Interviewer: How does a small helical binder grip a mostly helical surface where alanines and larger nonpolar side chains lie among charged ones? That is the problem at this site on an EthD family reductase from Gordonia.

Target sequence: MEPWAWITYENQEYSMYRVNVLYGPPDDREQFISYYENTHLPLAKAIPGSRNHAFAFNVSSLGEESPFFAVFSADFESFDKFEEGMASAEGKMAAADIANFASGGATIIHYQVMSVGLE

Starting minibinder: SSSDEAEAAELAMGLEGVEDLPTYIEYIRDSLRELEEEIEEVEDEEERERLESAREIGRRMLEQAERQLAEEEAEQ

Predicted structure:
């Protein structure tokens, strides 16, 4: 008997490389939101190879106060594409722009996404 | 790999190195110089518009940083 029982293609699992930026509480939340939506986000979306851009403000934690105010998420096809995006002029500019609004700091994490099938 | 960690560290250091205005200004100037070269070489109209938008943001960042540096030097 061949051991080829594998996860079916109908799950449409996606292998993406994901980056998140986690922002701590800023000194001025209204200024953060305004600058982020009008200036930073257009620049972050221009990073070559990036897709599935999403963000949220007023991040919550279960049972305690969240150490983060905001989160950004984007996907790349692979780690190599993430590296190319970050090394681009747009990527460098986006990283440098964080200092203009993120007074509460920013933590950048990136990782290979592993999907769970939903059948 | 060491290349993966080196690139991530460079990005993180850029964020943590913001306290040094002269270094931050040079980082933006270098990035703008690279962007200008890309704009001169690009033929795709949508890509050019995207690059030109990024250039405008970068120029604004540079002007703001230079203004801040001048203010700090005047206070000394």
């Amino acid at each position: 008997m061949e051991p080829w029982a594998w996860i079916t293609y109908e799950n449409q699992e996606y292998s993406m490389y994901r980056v998140n930026v986690l922002y701590g509480p800023p000194d001025d939340r209204e200024q953060f939101i305004s600058y982020y939506e009008n200036t930073h986000l257009p620049l972050a979306k221009a990073i070559p190879g990036s897709r599935n851009h999403a963000f949220a403000f007023n991040v919550s934690s279960l049972g305690e106060e969240s150490p983060f105010f905001a989160v950004f998420s984007a996907d790349f096809e692979s780690f190599d594409k993430f590296e190319e995006g970050m090394a681009s002029a747009e990527g460098k500019m986006a990283a440098a722009d964080i200092a203009n609004f993120a007074s509460g700091g920013a933590t950048i994490i990136h990782y290979q996404v592993m999907s769970v099938g939903l059948e | 790999s060491s290349s993966d960690e080196a690139e991530a560290a460079e990005l993180a250091m850029g964020l943590e190195g913001v306290e040094d205005l002269p270094t931050y200004i040079e980082y933006i100037r270098d990035s703008l110089r690279e962007l200008e070269e890309e704009i001169e070489e690009v033929e795709d109209e949508e890509e050019r518009e995207r690059l030109e938008s990024a250039r405008e943001i970068g120029r604004r960042m540079l002007e703001q940083a230079e203004r801040q540096l001048a203010e700090e030097e005047a206070e000394q």

Designer: It has to cover nonpolar surface without crowding it or burying a charge. At the start, binder helices 2 and 3 lie against target residues including T39, L43, M93 and A96. Every structure and binding effect discussed here is a prediction, not a measurement.

Interviewer: What does R60->K do in binder helix 3?

Designer: Predicted affinity is essentially unchanged. R60 only grazes target T39, and lysine keeps the charge. The variant cannot be placed reliably, and R60 stays.

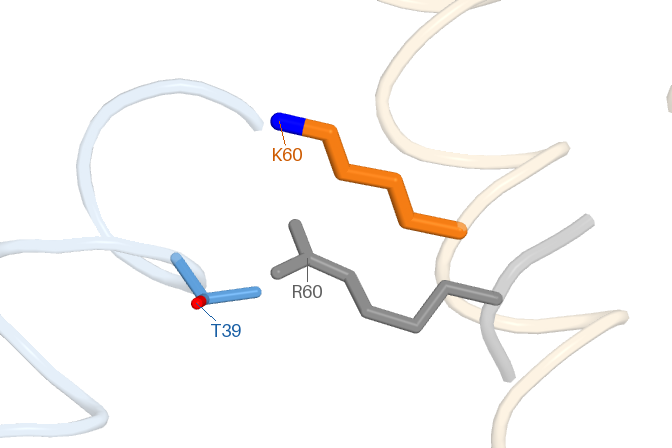
R60->K beside target T39, with the old side chain gray, the new one orange and target residues blue. Throughout, dashed lines are the polar contacts of just the one model drawn; the discussion ignores those that don't recur across predictions.

Interviewer: And Y27->N, in helix 2?

Designer: The calculation shows no real preference. Y27 rests on target K92 and A96, whereas the smaller, polar asparagine gives an uncertain pose, so its contacts are unknown. Tyrosine stays.

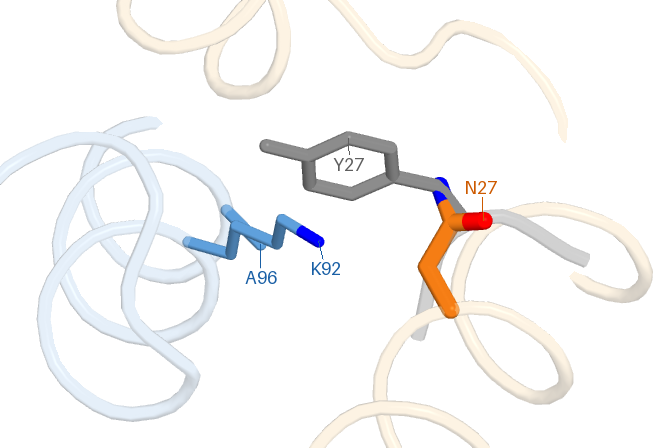
Y27->N with target K92 and A96.

Interviewer: What about S31->T, a turn further along?

Designer: The predicted effect is positive. Serine contacts target M93; threonine, in a shifted pose, reaches A89 and K92 as well. Its extra methyl group probably adds nonpolar contact with little bulk. This becomes the working design.

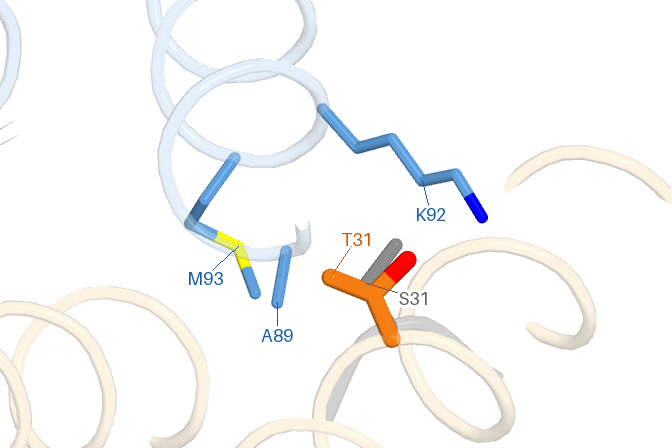
S31->T with target A89, K92 and M93.

Interviewer: How does G58->E fare in helix 3?

Designer: It is computed to be strongly unfavorable. G58 just brushes target M93, and with glutamate no dependable pose emerges. A long, charged side chain may not fit so near that methionine. Glycine remains.

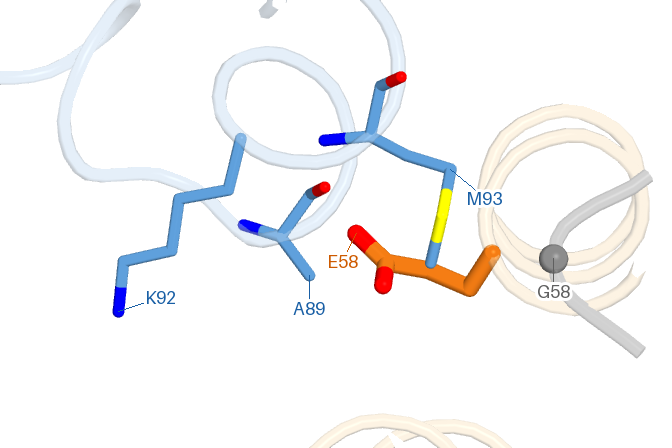
G58->E laid onto the earlier pose, with target A89, K92 and M93.

Interviewer: What happens with Y24->N in helix 2?

Designer: Predicted affinity decreases. Tyrosine skims target A96, and asparagine only skims A96, A99 and N100. The binder shifts, gaining contacts with target I98 and Y35, while binder R50 leaves A46 and binder A54 replaces L51 against E90. No single change clearly explains the loss. Y24 stays.

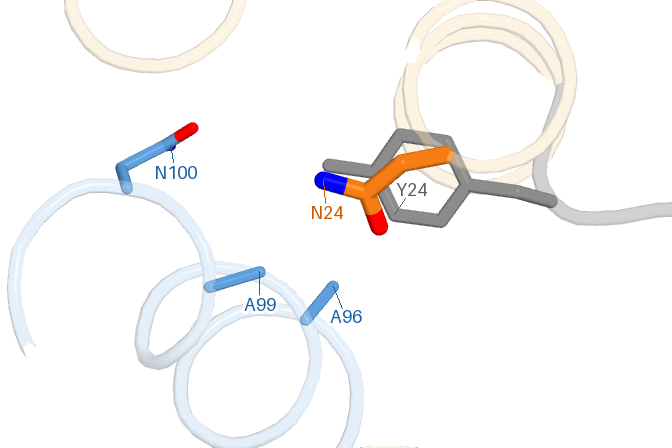
Y24->N with target A96, A99 and N100.

Interviewer: And M61->F in helix 3?

Designer: That design is predicted to bind much more weakly, and is dropped. Methionine lies across target M93, A96 and D97, while phenylalanine leaves the pose unresolved. A flexible chain may follow this surface where a rigid ring cannot.

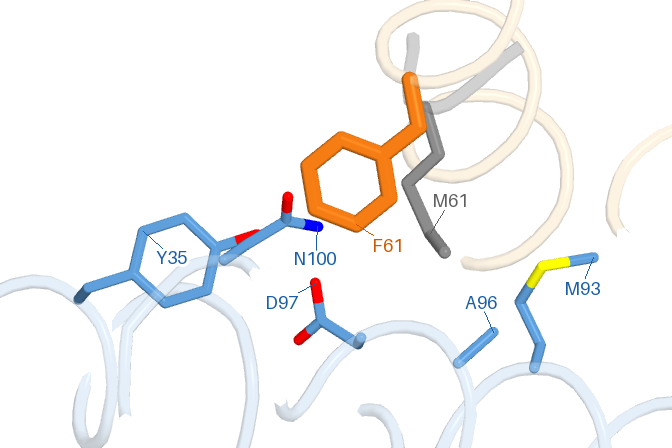
M61->F laid onto the earlier pose, with target Y35, M93, A96, D97 and N100.

Interviewer: What does E16->L do in helix 1?

Designer: Predicted affinity increases sharply. Glutamate hardly reaches target G105, but leucine settles on A96 in a new pose. Binder A8 and L11 now meet target A99, and binder L15 meets I98, although binder L32 loses M93 and M61 loses M93 and D97. Replacing the charge apparently lets helix 1 lie along a nonpolar patch. L16 joins the working design.

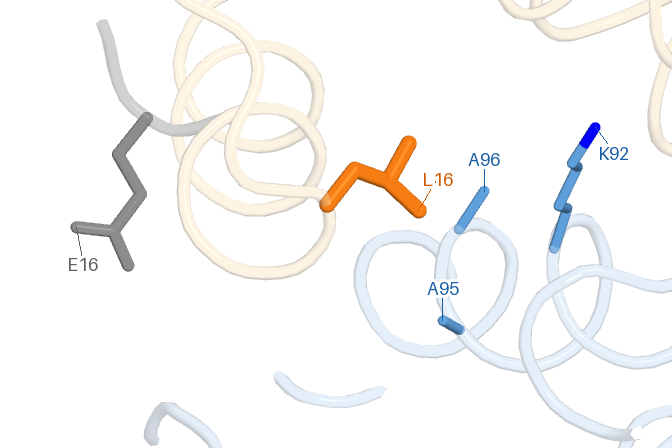
E16->L with the old binder laid onto the new pose, showing target K92, A95 and A96.

Interviewer: How about A54->I in helix 3?

Designer: The predicted effect is neutral. Isoleucine makes fuller contact with target L43 and M93 than alanine does, and binder L32 regains M93, but binder M61 loses N100. These changes may cancel. A54 stays.

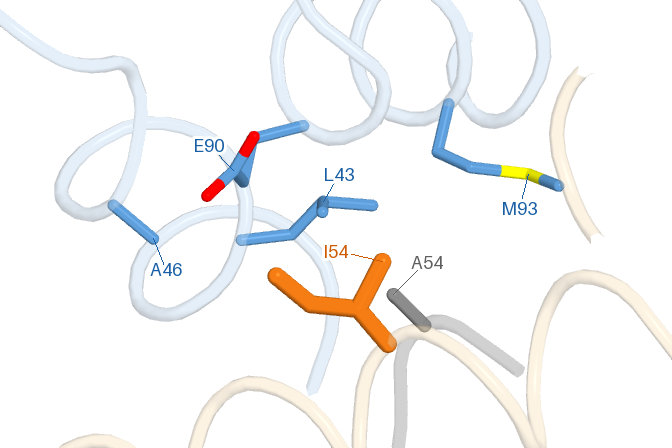
A54->I with target L43, A46, E90 and M93.

Interviewer: What if T31->S restores the serine in this setting?

Designer: The calculation disfavors it. Threonine touches target A89, K92 and M93, and serine keeps only A89. Binder E34 also loses its salt bridge to K92, and binder M61 leaves N100. The methyl group seems useful in both settings, and T31 is retained.

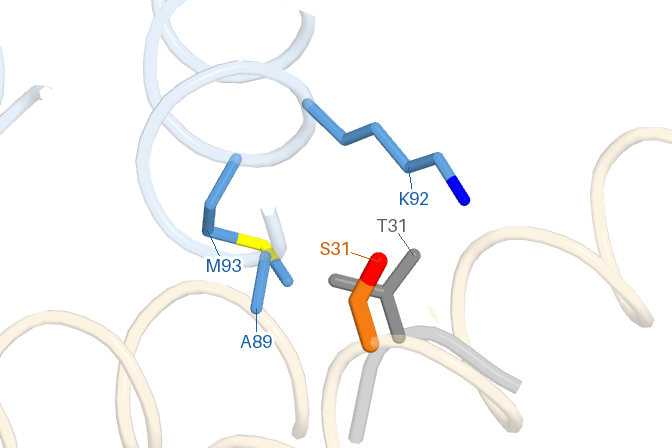
T31->S with target A89, K92 and M93.

Interviewer: And L16->F in helix 1?

Designer: The predicted effect is strongly negative. Leucine sits on target A96, but with phenylalanine the binder's placement becomes uncertain. The ring is plausibly too bulky against the target helix, so L16 stays.

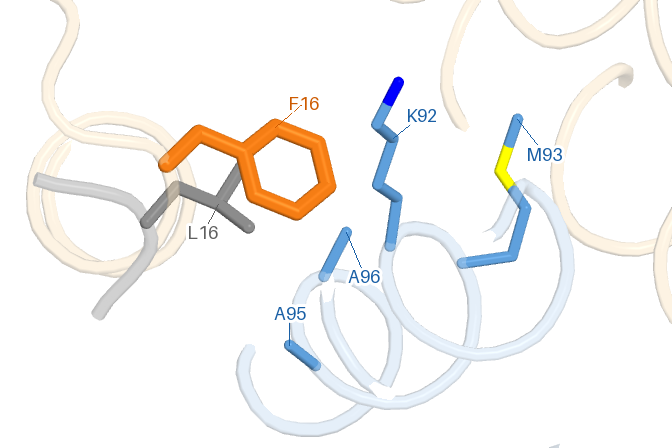
L16->F with target K92, M93, A95 and A96.

Interviewer: What follows from L35->A in helix 2?

Designer: A large drop in predicted affinity. Leucine covers target A89, which alanine scarcely reaches, and a new contact between binder L16 and target A95 does not compensate. A small target side chain probably needs a longer partner here. L35 is kept.

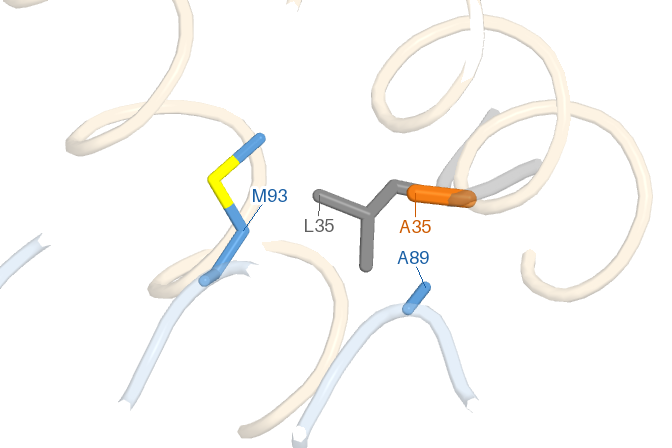
L35->A with target A89 and M93.

Interviewer: How does L11->F do in helix 1?

Designer: It is heavily disfavored by the calculation. Leucine contacts target A99, and phenylalanine adds I98 and A106, so the contacts do not explain the result. Touching more of the target need not mean fitting it better. L11 remains.

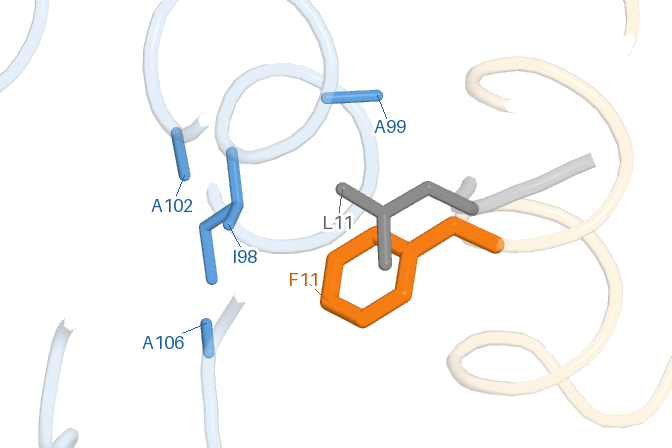
L11->F with target I98, A99, A102 and A106.

Interviewer: And A8->T, a turn earlier?

Designer: This design is predicted to bind more tightly. Both residues rest on target A99, and binder L16 gains A95. The slightly larger threonine may seat helix 1 better. T8 is carried forward.

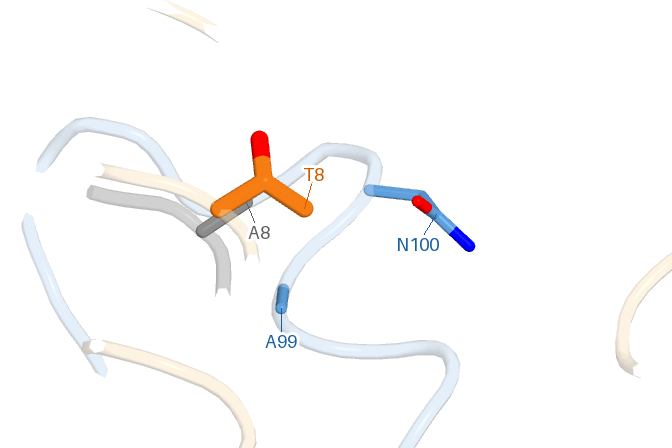
A8->T with target A99 and N100.

Interviewer: What about L16->I?

Designer: It is computed to be unfavorable. Both isomers contact target A95 and A96. Binder Y27 gains a hydrogen bond to the backbone of target K92, while binder T31 loses K92. Isoleucine branches nearer the backbone, which may suit this spot or the helix less well. The working design keeps leucine.

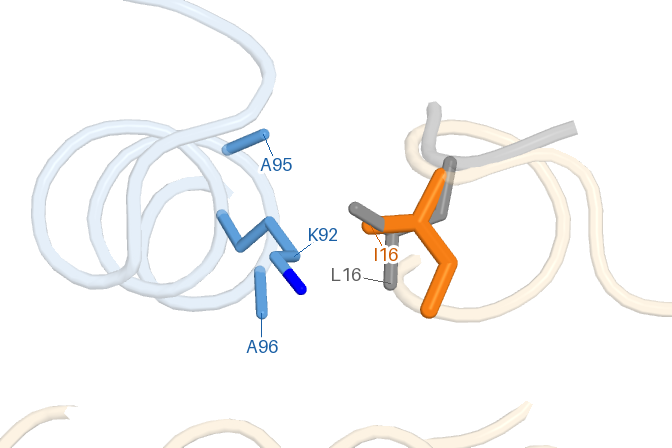
L16->I with target K92, A95 and A96.

Interviewer: What does Y27->L do in helix 2?

Designer: The calculation favors it, and it is adopted. Leucine lies against target K92, as tyrosine does. Binder L15 gains target I108 and binder L16 trades A95 for K92, while binder T31 loses K92 and the E34 salt bridge disappears. A compact nonpolar side chain may suit the lysine's carbon chain and let helix 1 adjust. Smaller size alone seems insufficient, since asparagine brings no predicted gain, albeit in an earlier design.

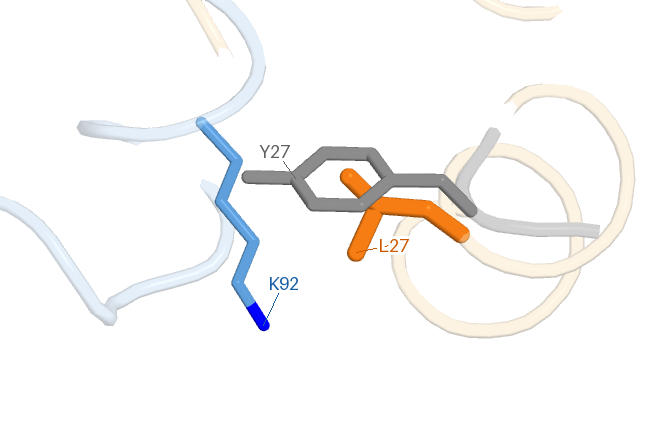
Y27->L with target K92.

Interviewer: And L15->I in helix 1?

Designer: Predicted affinity holds about level. Leucine contacts target I98 and I108; isoleucine keeps I98 and swaps I108 for A95, apparently an even exchange. L15 stays.

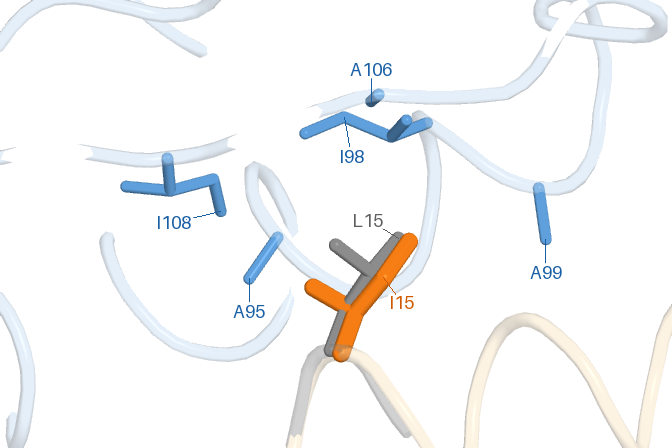
L15->I with target A95, I98, A99, A106 and I108.

Interviewer: What about Q68->V in helix 3?

Designer: It makes no appreciable predicted difference. Neither side chain has a lasting contact with the target, so added nonpolar surface probably has nothing to cover. Q68 stays.

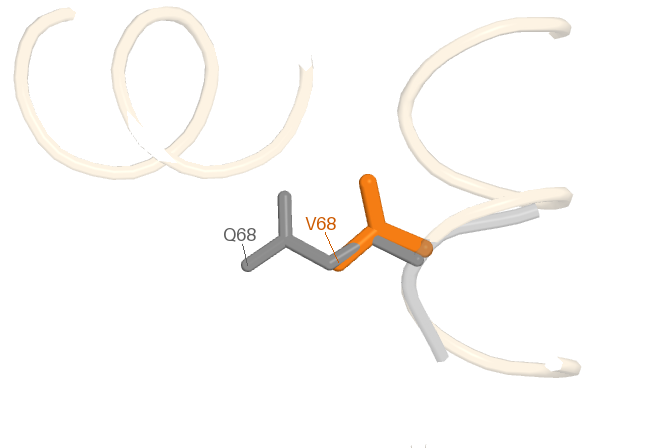
Q68->V, with no target residue close enough to be drawn.

Interviewer: Which design comes out best overall?

Designer: The one carrying the substitutions A8->T, E16->L, Y27->L and S31->T. It is predicted to bind far more tightly than the start, with a confidently modelled interface.

Final sequence: SSSDEAETAELAMGLLGVEDLPTYIELIRDTLRELEEEIEEVEDEEERERLESAREIGRRMLEQAERQLAEEEAEQ

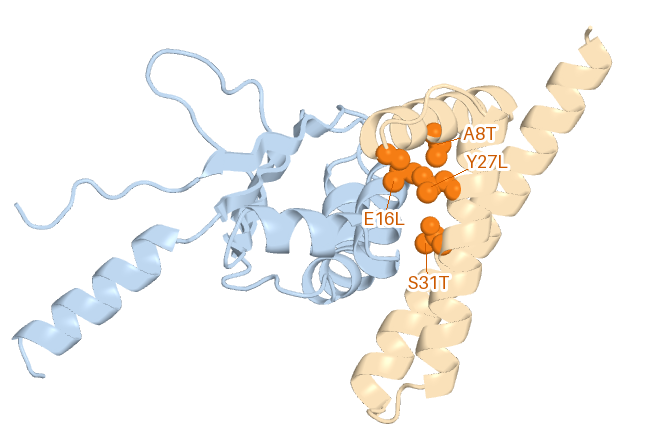
The whole final complex, with the target pale blue, the binder pale orange and side chains that differ from the start as orange spheres.

Interviewer: So what does this target want from a binder?

Designer: The predictions favor medium-sized, mostly nonpolar side chains along the target's A89 to A99 stretch. In binder helix 1, that means T8 and L11 on target A99, leucine or isoleucine at 15 on I98, and L16 on K92 and A96. In helix 2, they favor L27 on target K92, T31 on A89 and M93, and L35 on A89. In helix 3, flexible M61 meets target A96 and N100, position 54 accepts alanine or isoleucine, and I57 spans target T39, L43, M93 and D97, though no alternative to it is tested.

They disfavor phenylalanine at binder positions 11, 16 and 61, glutamate at 16 and 58, isoleucine at 16, asparagine at 24, and shorter side chains at 31 and 35. Here, matching the target's shape appears to matter more than adding bulk.